The target was a CoA-binding domain-containing protein from Methanosarcina.

Target sequence: MEPTASDWINFWDANSFAVITDNTKPAMKWTVSELKKQGKKVYVVDLSEKPDPGSLKSVSELPIGLDRAVIGITKSEPGDLISVLKEKGAKKVWIHWKTETEKALSACRDEELEYLAGRCPMMYLGSGLSIHGLHRTIAKMTGKY

The starting binder was a 67-residue miniprotein: NEKKRIIDELYDEFEDIFEEEEEVQFEIEKIEERGDDEERKRELEEEAEKLFIEMIEIFFQIAALLQ

Here is the predicted structure of the unmutated complex.
């Protein structure tokens, strides 16, 4: 089933988020920043070779009872993360645009885990006075929001 | 229809440029964190402005097709 406009918006209406990054997609850092500004509980999993201080180094270190997970990695297979994220309680996952793989989408379907893919979190979190706001405006004008 | 197809192609072009702009901004942020190479930073800032102008041009092309 194709997501509705409200599905993309309502993803962000939750209290706790895991953000999984390997520092190849800047939108992941910006997503963490915006969620923290909103007062959300954010757990950062940094899969890069030089993880930021204070980040978790694997999804297995995530606490149980997460609401949402955001995945934006390019150096490894996002599909390998899905079963662990479900075990941690993630009810929905967001796979950052241009990082989705068929294996990741298949893993979500096999686990019966709700997922959104193909859009950038900053489309919904970014300031209207930024390049993300410009992207959002054009998306709304063309029916892609 | 033909306008819709053209708009979709422009939107795709916009997103390609937008992704490039994000990468340039990310590199600027890395330079700022290291506190080095101000000449490189200025070059990247000029590239970011050029990419932004290209995005604005596509915005106006799409807007013209939608009226």
């Amino acid at each position: 089933m194709e997501p509705t406009a409200s599905d993309w918006i309502n993803f962000w209406d939750a209290n706790s988020f895991a953000v999984i990054t390997d520092n190849t997609k800047p939108a992941m850092k910006w997503t963490v920043s915006e969620l923290k500004k909103q007062g959300k509980k954010v757990y950062v999993v940094d899969l890069s070779e030089k993880p930021d201080p204070g980040s978790l180094k694997s999804v297995s270190e995530l606490p149980i009872g997460l609401d949402r997970a955001v995945i934006g990695i390019t150096k490894s297979e996002p599909g390998d993360l899905i079963s662990v994220l479900k075990e941690k309680g993630a009810k929905k996952v967001w796979i950052h645009w241009k990082t989705e793989t068929e294996k990741a989408l298949s893993a979500c379907r096999d686990e019966e885990l709700e997922y959104l893919a193909g859009r950038c979190p900053m489309m919904y979190l970014g300031s209207g006075l930024s390049i993300h706001g410009l992207h959002r405006t054009i998306a709304k004008m063309t029916g892609k929001y | 229809n033909e306008k819709k197809r053209i708009i979709d192609e422009l939107y795709d072009e916009f997103e390609d440029i937008f992704e490039e702009e994000e990468e340039v901004q990310f590199e600027i942020e890395k330079i700022e964190e290291r506190g080095d190479d101000e000449e490189r930073k200025r070059e990247l800032e000029e590239e970011a402005e050029k990419l932004f102008i290209e995005m604005i041009e596509i915005f106006f092309q799409i807007a013209a097709l939608l009226q």

The site on the target was largely helical, with a hydrophobic stretch running through Ile131, Leu134, Ile138 and Met141, alongside His132 and His135. Pro26, Trp30 and the loop residues Lys25, Trp97, Lys98 and Lys144 also contributed. The binder met it with two helices. All structures and binding effects here came from computation, not measurement. Substitutions always refer to the binder.

The first variant combined Glu15Leu, Glu19Met, Ile56Leu and Phe59Met, which left a much weaker predicted binder than the starting design. Leu15 still lay against the target's Trp97 and His135 but could not hydrogen-bond to the histidine, and Met19 gave up the salt bridges to the target's Lys25 and Lys98. On the second helix, Leu56 and Met59 kept their hydrophobic partners. The lost polar contacts were a plausible cause, though the substitutions were not separated.

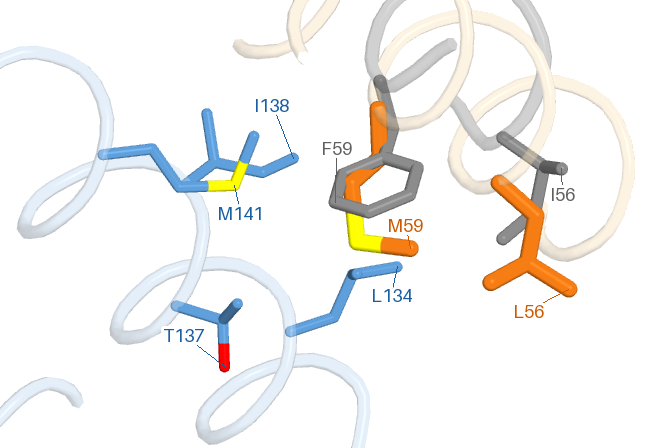
Phe59Met and Ile56Leu near target Leu134, Ile138 and Met141, with old side chains in gray, new ones in orange and target residues in blue. In every panel, a dashed line is a polar contact in that particular model; a bond that most other predictions lack is treated as absent in the text.

When Phe14Met was put into the binder, predicted affinity fell sharply. The first-helix phenylalanine had rested on the target's Leu134, His135 and Ile138. Methionine lost Leu134, and the binder's Tyr11 lost its hydrogen bond to His135. Second-helix residues picked up Leu134, but a flexible chain seemed a poor substitute for the broad, rigid ring.

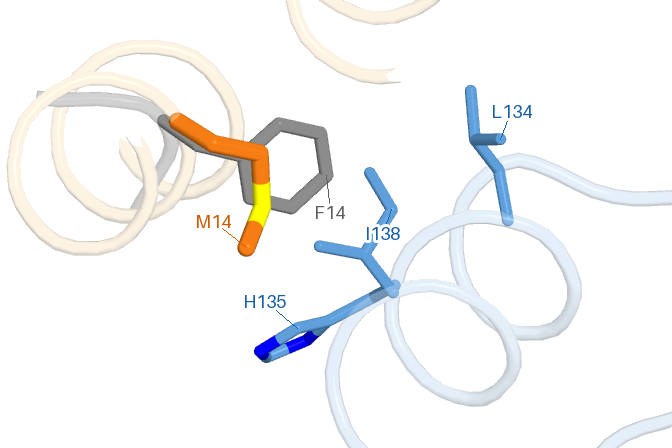
Phe14Met with target Leu134, His135 and Ile138.

The binder with Ala63Glu was predicted to be weaker than the best design so far. Both side chains only grazed the target's Met141 from the second helix, and elsewhere the binder's Glu19 stopped packing against the target's Lys98. A charge may have been unwelcome beside methionine, but the contacts offered no clear explanation.

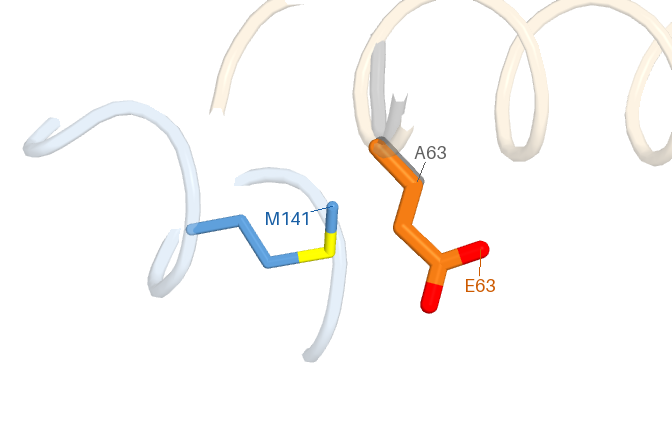
Ala63Glu beside target Met141.

With Glu15Ile, Glu19Gly, Gln25Glu and Phe52Tyr together, binding was expected to decrease greatly. The variant could not be placed reliably on the target, so its contacts were unknown. It lacked the carboxylates that had engaged the target's His135, Lys25 and Lys98, and glycine could also have destabilized the first helix.

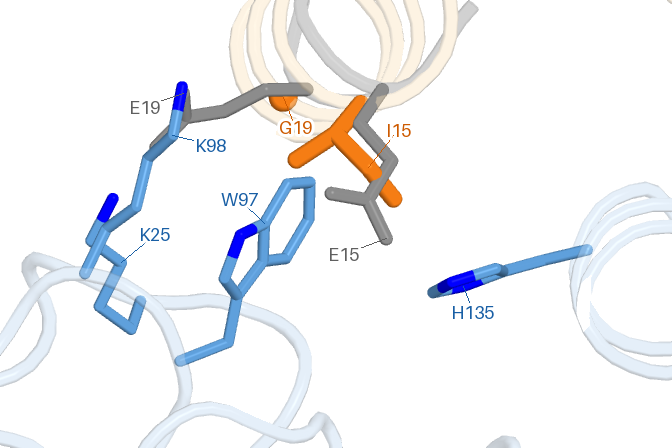
Glu15Ile and Glu19Gly with target Lys25, Trp97, Lys98 and His135.

Next came Ile7Leu, Tyr11Lys, Glu33Met and Phe52Arg, which greatly worsened predicted binding and gave no dependable model of the complex. Tyr11 had hydrogen-bonded to the target's His135 and covered Ile138, Ala139 and Lys144, while Phe52 had leaned on Ile131. Positive charges in place of these rings probably suited the mostly nonpolar surface badly, although no single substitution could be blamed.

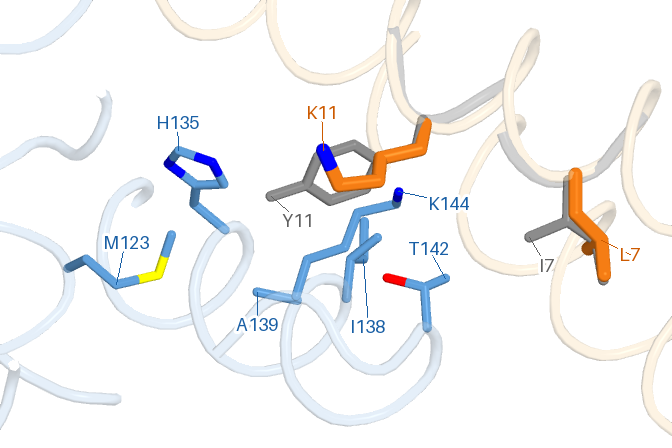
Tyr11Lys and Ile7Leu, laid onto the earlier design's pose, near target His135, Ile138, Thr142 and Lys144.

Phe18Tyr, Glu22Arg, Glu29Ala and Phe59Leu left the binder far weaker in prediction, with its position on the target uncertain. Phe18 had sat among the target's Trp97, Ile131, His132 and His135, where an added hydroxyl might have been hard to fit. The variant also removed the glutamates that had hydrogen-bonded to His132 and Trp30, and shrank the side chain covering Ile138 and Met141.

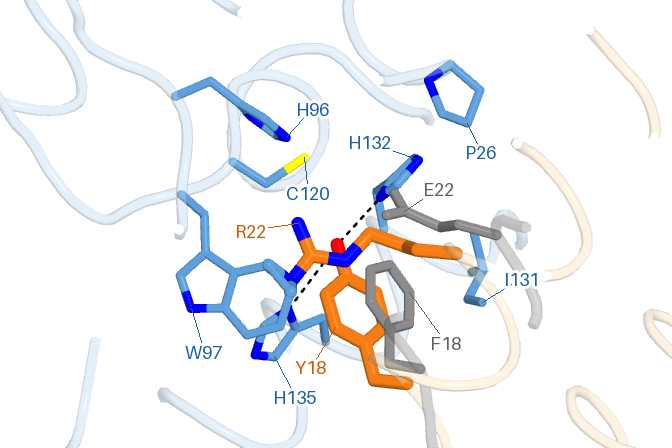
Phe18Tyr and Glu22Arg with target Trp97, Ile131, His132 and His135.

When Ile7Val, Glu15Asp, Gln25Glu and Met55Tyr went in together, computed affinity dropped steeply, and no trustworthy binding arrangement emerged. Shorter side chains at binder positions 7 and 15 might have fallen short of the target's Thr142 and His135. Tyrosine also added bulk near Ile131 and Leu134, which Met55 had only brushed.

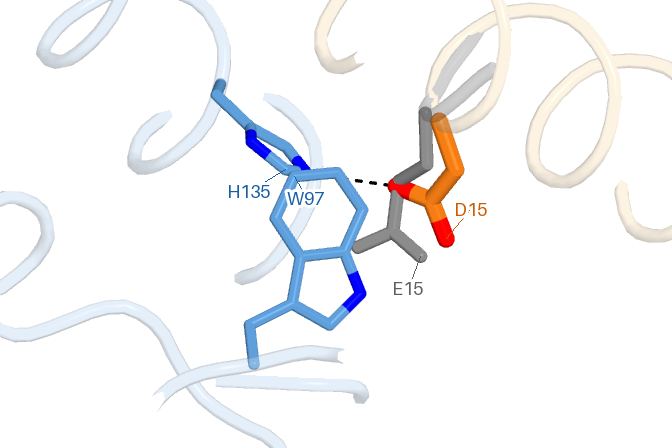
Glu15Asp with target Trp97 and His135.

The binder carrying only Glu15Met was predicted to be much weaker than the best design so far. Like leucine earlier, methionine kept the packing against the target's Trp97 and His135 but lost the hydrogen bond. Nearby, the binder's Phe18 came away from Trp97, and the salt bridge to the target's Lys98 passed from Asp16 to Asp12. Position 15 appeared to need a polar tip as well as length.

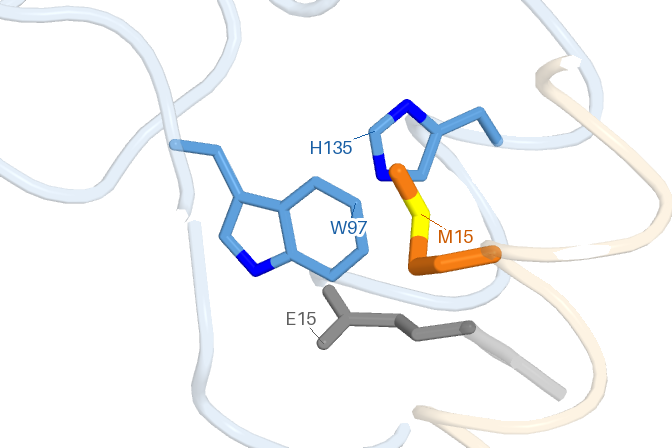
Glu15Met with target Trp97 and His135.

With Glu19Asp alone, binding was expected to decrease greatly. Aspartate held the salt bridge to the target's Lys98, but no longer packed against that lysine or paired with Lys25. The charge was unchanged, which suggested that glutamate's extra methylene mattered for reach, and perhaps for helix stability.

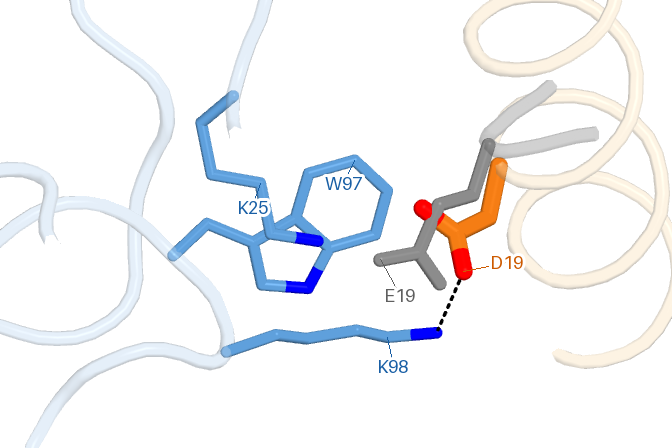
Glu19Asp with target Lys25, Trp97 and Lys98.

The following variant carried Phe26Met, which severely worsened predicted binding. The first-helix ring had lain against the target's Pro26, a common pairing for aromatic residues. With methionine the complex could not be modelled with confidence, an effect that this small contact did not readily explain.

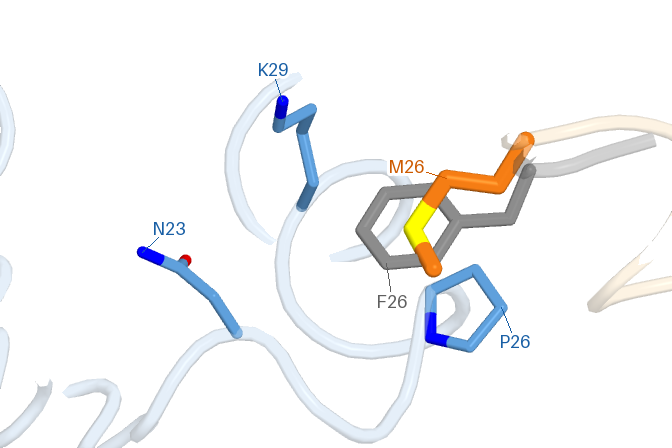
Phe26Met near target Asn23, Pro26 and Lys29.

Phe14Ile, Glu21Leu, Glu22Met and Gln25Lys left a much weaker predicted binder with no reliable placement. They altered first-helix residues facing the target from Ile138 across to Trp30. Losing the Phe14 ring had already been costly alone, and methionine could not be expected to replace the hydrogen bond from Glu22 to the target's His132.

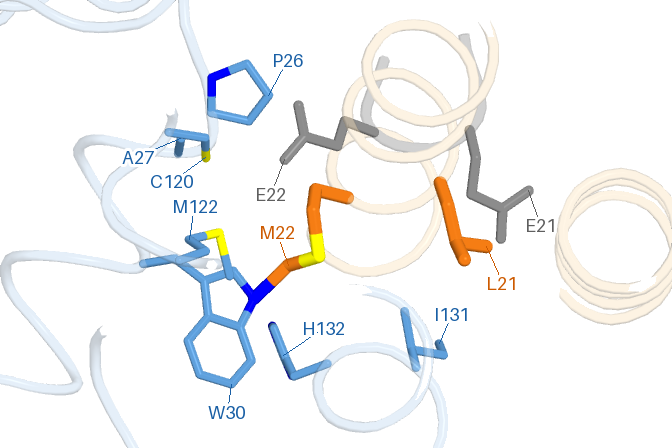
Glu22Met and Glu21Leu near target Trp30, Ile131 and His132.

When Met55Trp was introduced, predicted affinity fell a long way, and the binding arrangement was again unresolved. Methionine had made only glancing contact with the target's Ile131 and Leu134. Since the variant containing tyrosine here had also fared badly, there may have been too little room for a large ring.

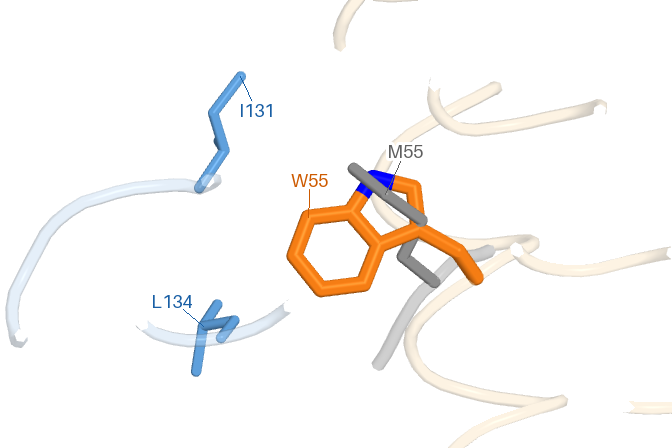
Met55Trp with target Ile131 and Leu134.

The binder with Phe18Leu was predicted to be stronger than the best design so far, and replaced it. Leucine retained the target's Trp97, Ile131 and His135 while letting go of His132. Around it, the binder's Tyr11 gained packing on His135, Glu22 on His132 and Met55 on Ile131. The smaller hydrophobic side chain seemed to let its neighbors settle closer.

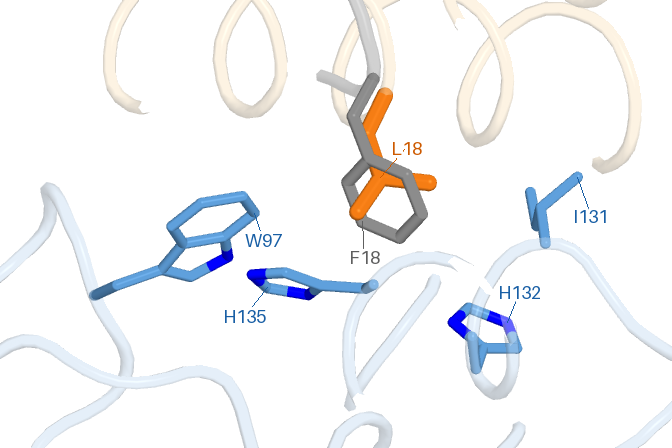
Phe18Leu among target Trp97, Ile131, His132 and His135.

Once Glu20Ile, Glu21His, Glu23His and Phe26Ser were added to the Leu18 design, binding was expected to increase, and this variant became the best design so far. His23 and Ser26 touched the target's Pro26, as their predecessors had, so a ring at position 26 was not essential. Ile20 made no lasting contact, position 21 lost its contact with Ile131, and Glu22 no longer packed against His132. These contacts did not explain the gain. Thinning a cluster of glutamates may have eased repulsion within the first helix, but the credit belonged to the group.

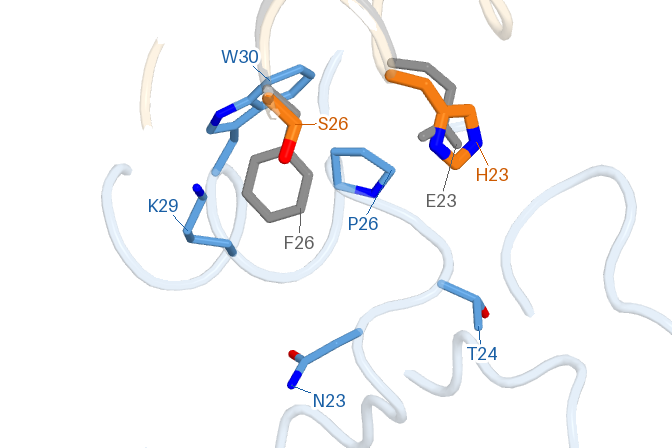
Phe26Ser and Glu23His near target Thr24, Pro26, Lys29 and Trp30.

Then came Lys4Arg, which left predicted binding about the same and was not kept. In the best design so far, Lys4 had no persistent target contact. Arginine hydrogen-bonded to the backbone of the target's Thr142 but brought its positive charge close to Lys144, and these effects may have cancelled.

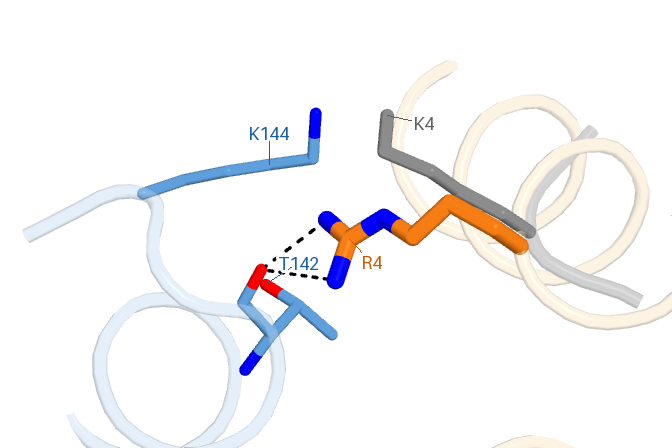
Lys4Arg with target Thr142 and Lys144.

Asp16Lys left the binder weaker in prediction than the best design so far. Aspartate had formed a salt bridge with the target's Lys98, whereas lysine found no stable partner. The binder's Lys4 also sat close to the target's Lys144 again. Reversing the charge beside a target lysine was the likely cost.

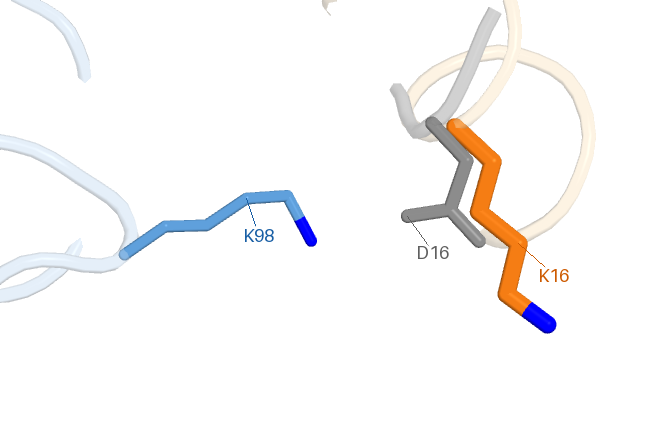
Asp16Lys beside target Lys98.

The best design overall carried Phe18Leu, Glu20Ile, Glu21His, Glu23His and Phe26Ser. Its interface was modelled with confidence, and it was predicted to bind far better than the starting design.

Final sequence: NEKKRIIDELYDEFEDILEIHEHVQSEIEKIEERGDDEERKRELEEEAEKLFIEMIEIFFQIAALLQ

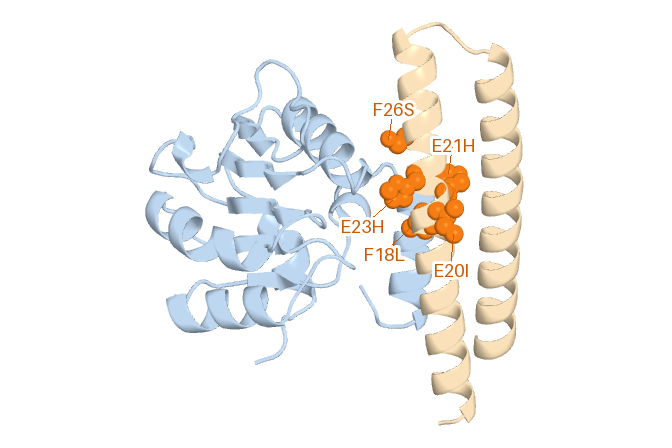
The final complex, with the target in pale blue, the binder in pale orange and side chains that differ from the start as orange spheres.

Against this target, the predictions favored a closely fitted hydrophobic core bordered by acidic residues. On the binder, that meant phenylalanine at 14 over the target's Leu134, His135 and Ile138, and leucine rather than an aromatic ring at 18. Tyr11, Phe52 and Phe59 completed the core, though they were only changed in groups. Glutamate was favored at 15 to hydrogen-bond to the target's His135 and at 19 to reach Lys25 and lie along Lys98, with aspartate at 16 pairing with Lys98. The binder's Asp8 paired with Lys144, and Glu22, Gln25 and Glu29 lined Trp30. Histidine at 23 and serine at 26 were accommodated beside the target's Pro26.

The predictions disfavored hydrophobic or shorter replacements for Glu15 and Glu19, lysine at 16, large rings at 55, glutamate at 63, and methionine in place of Phe14 or Phe26.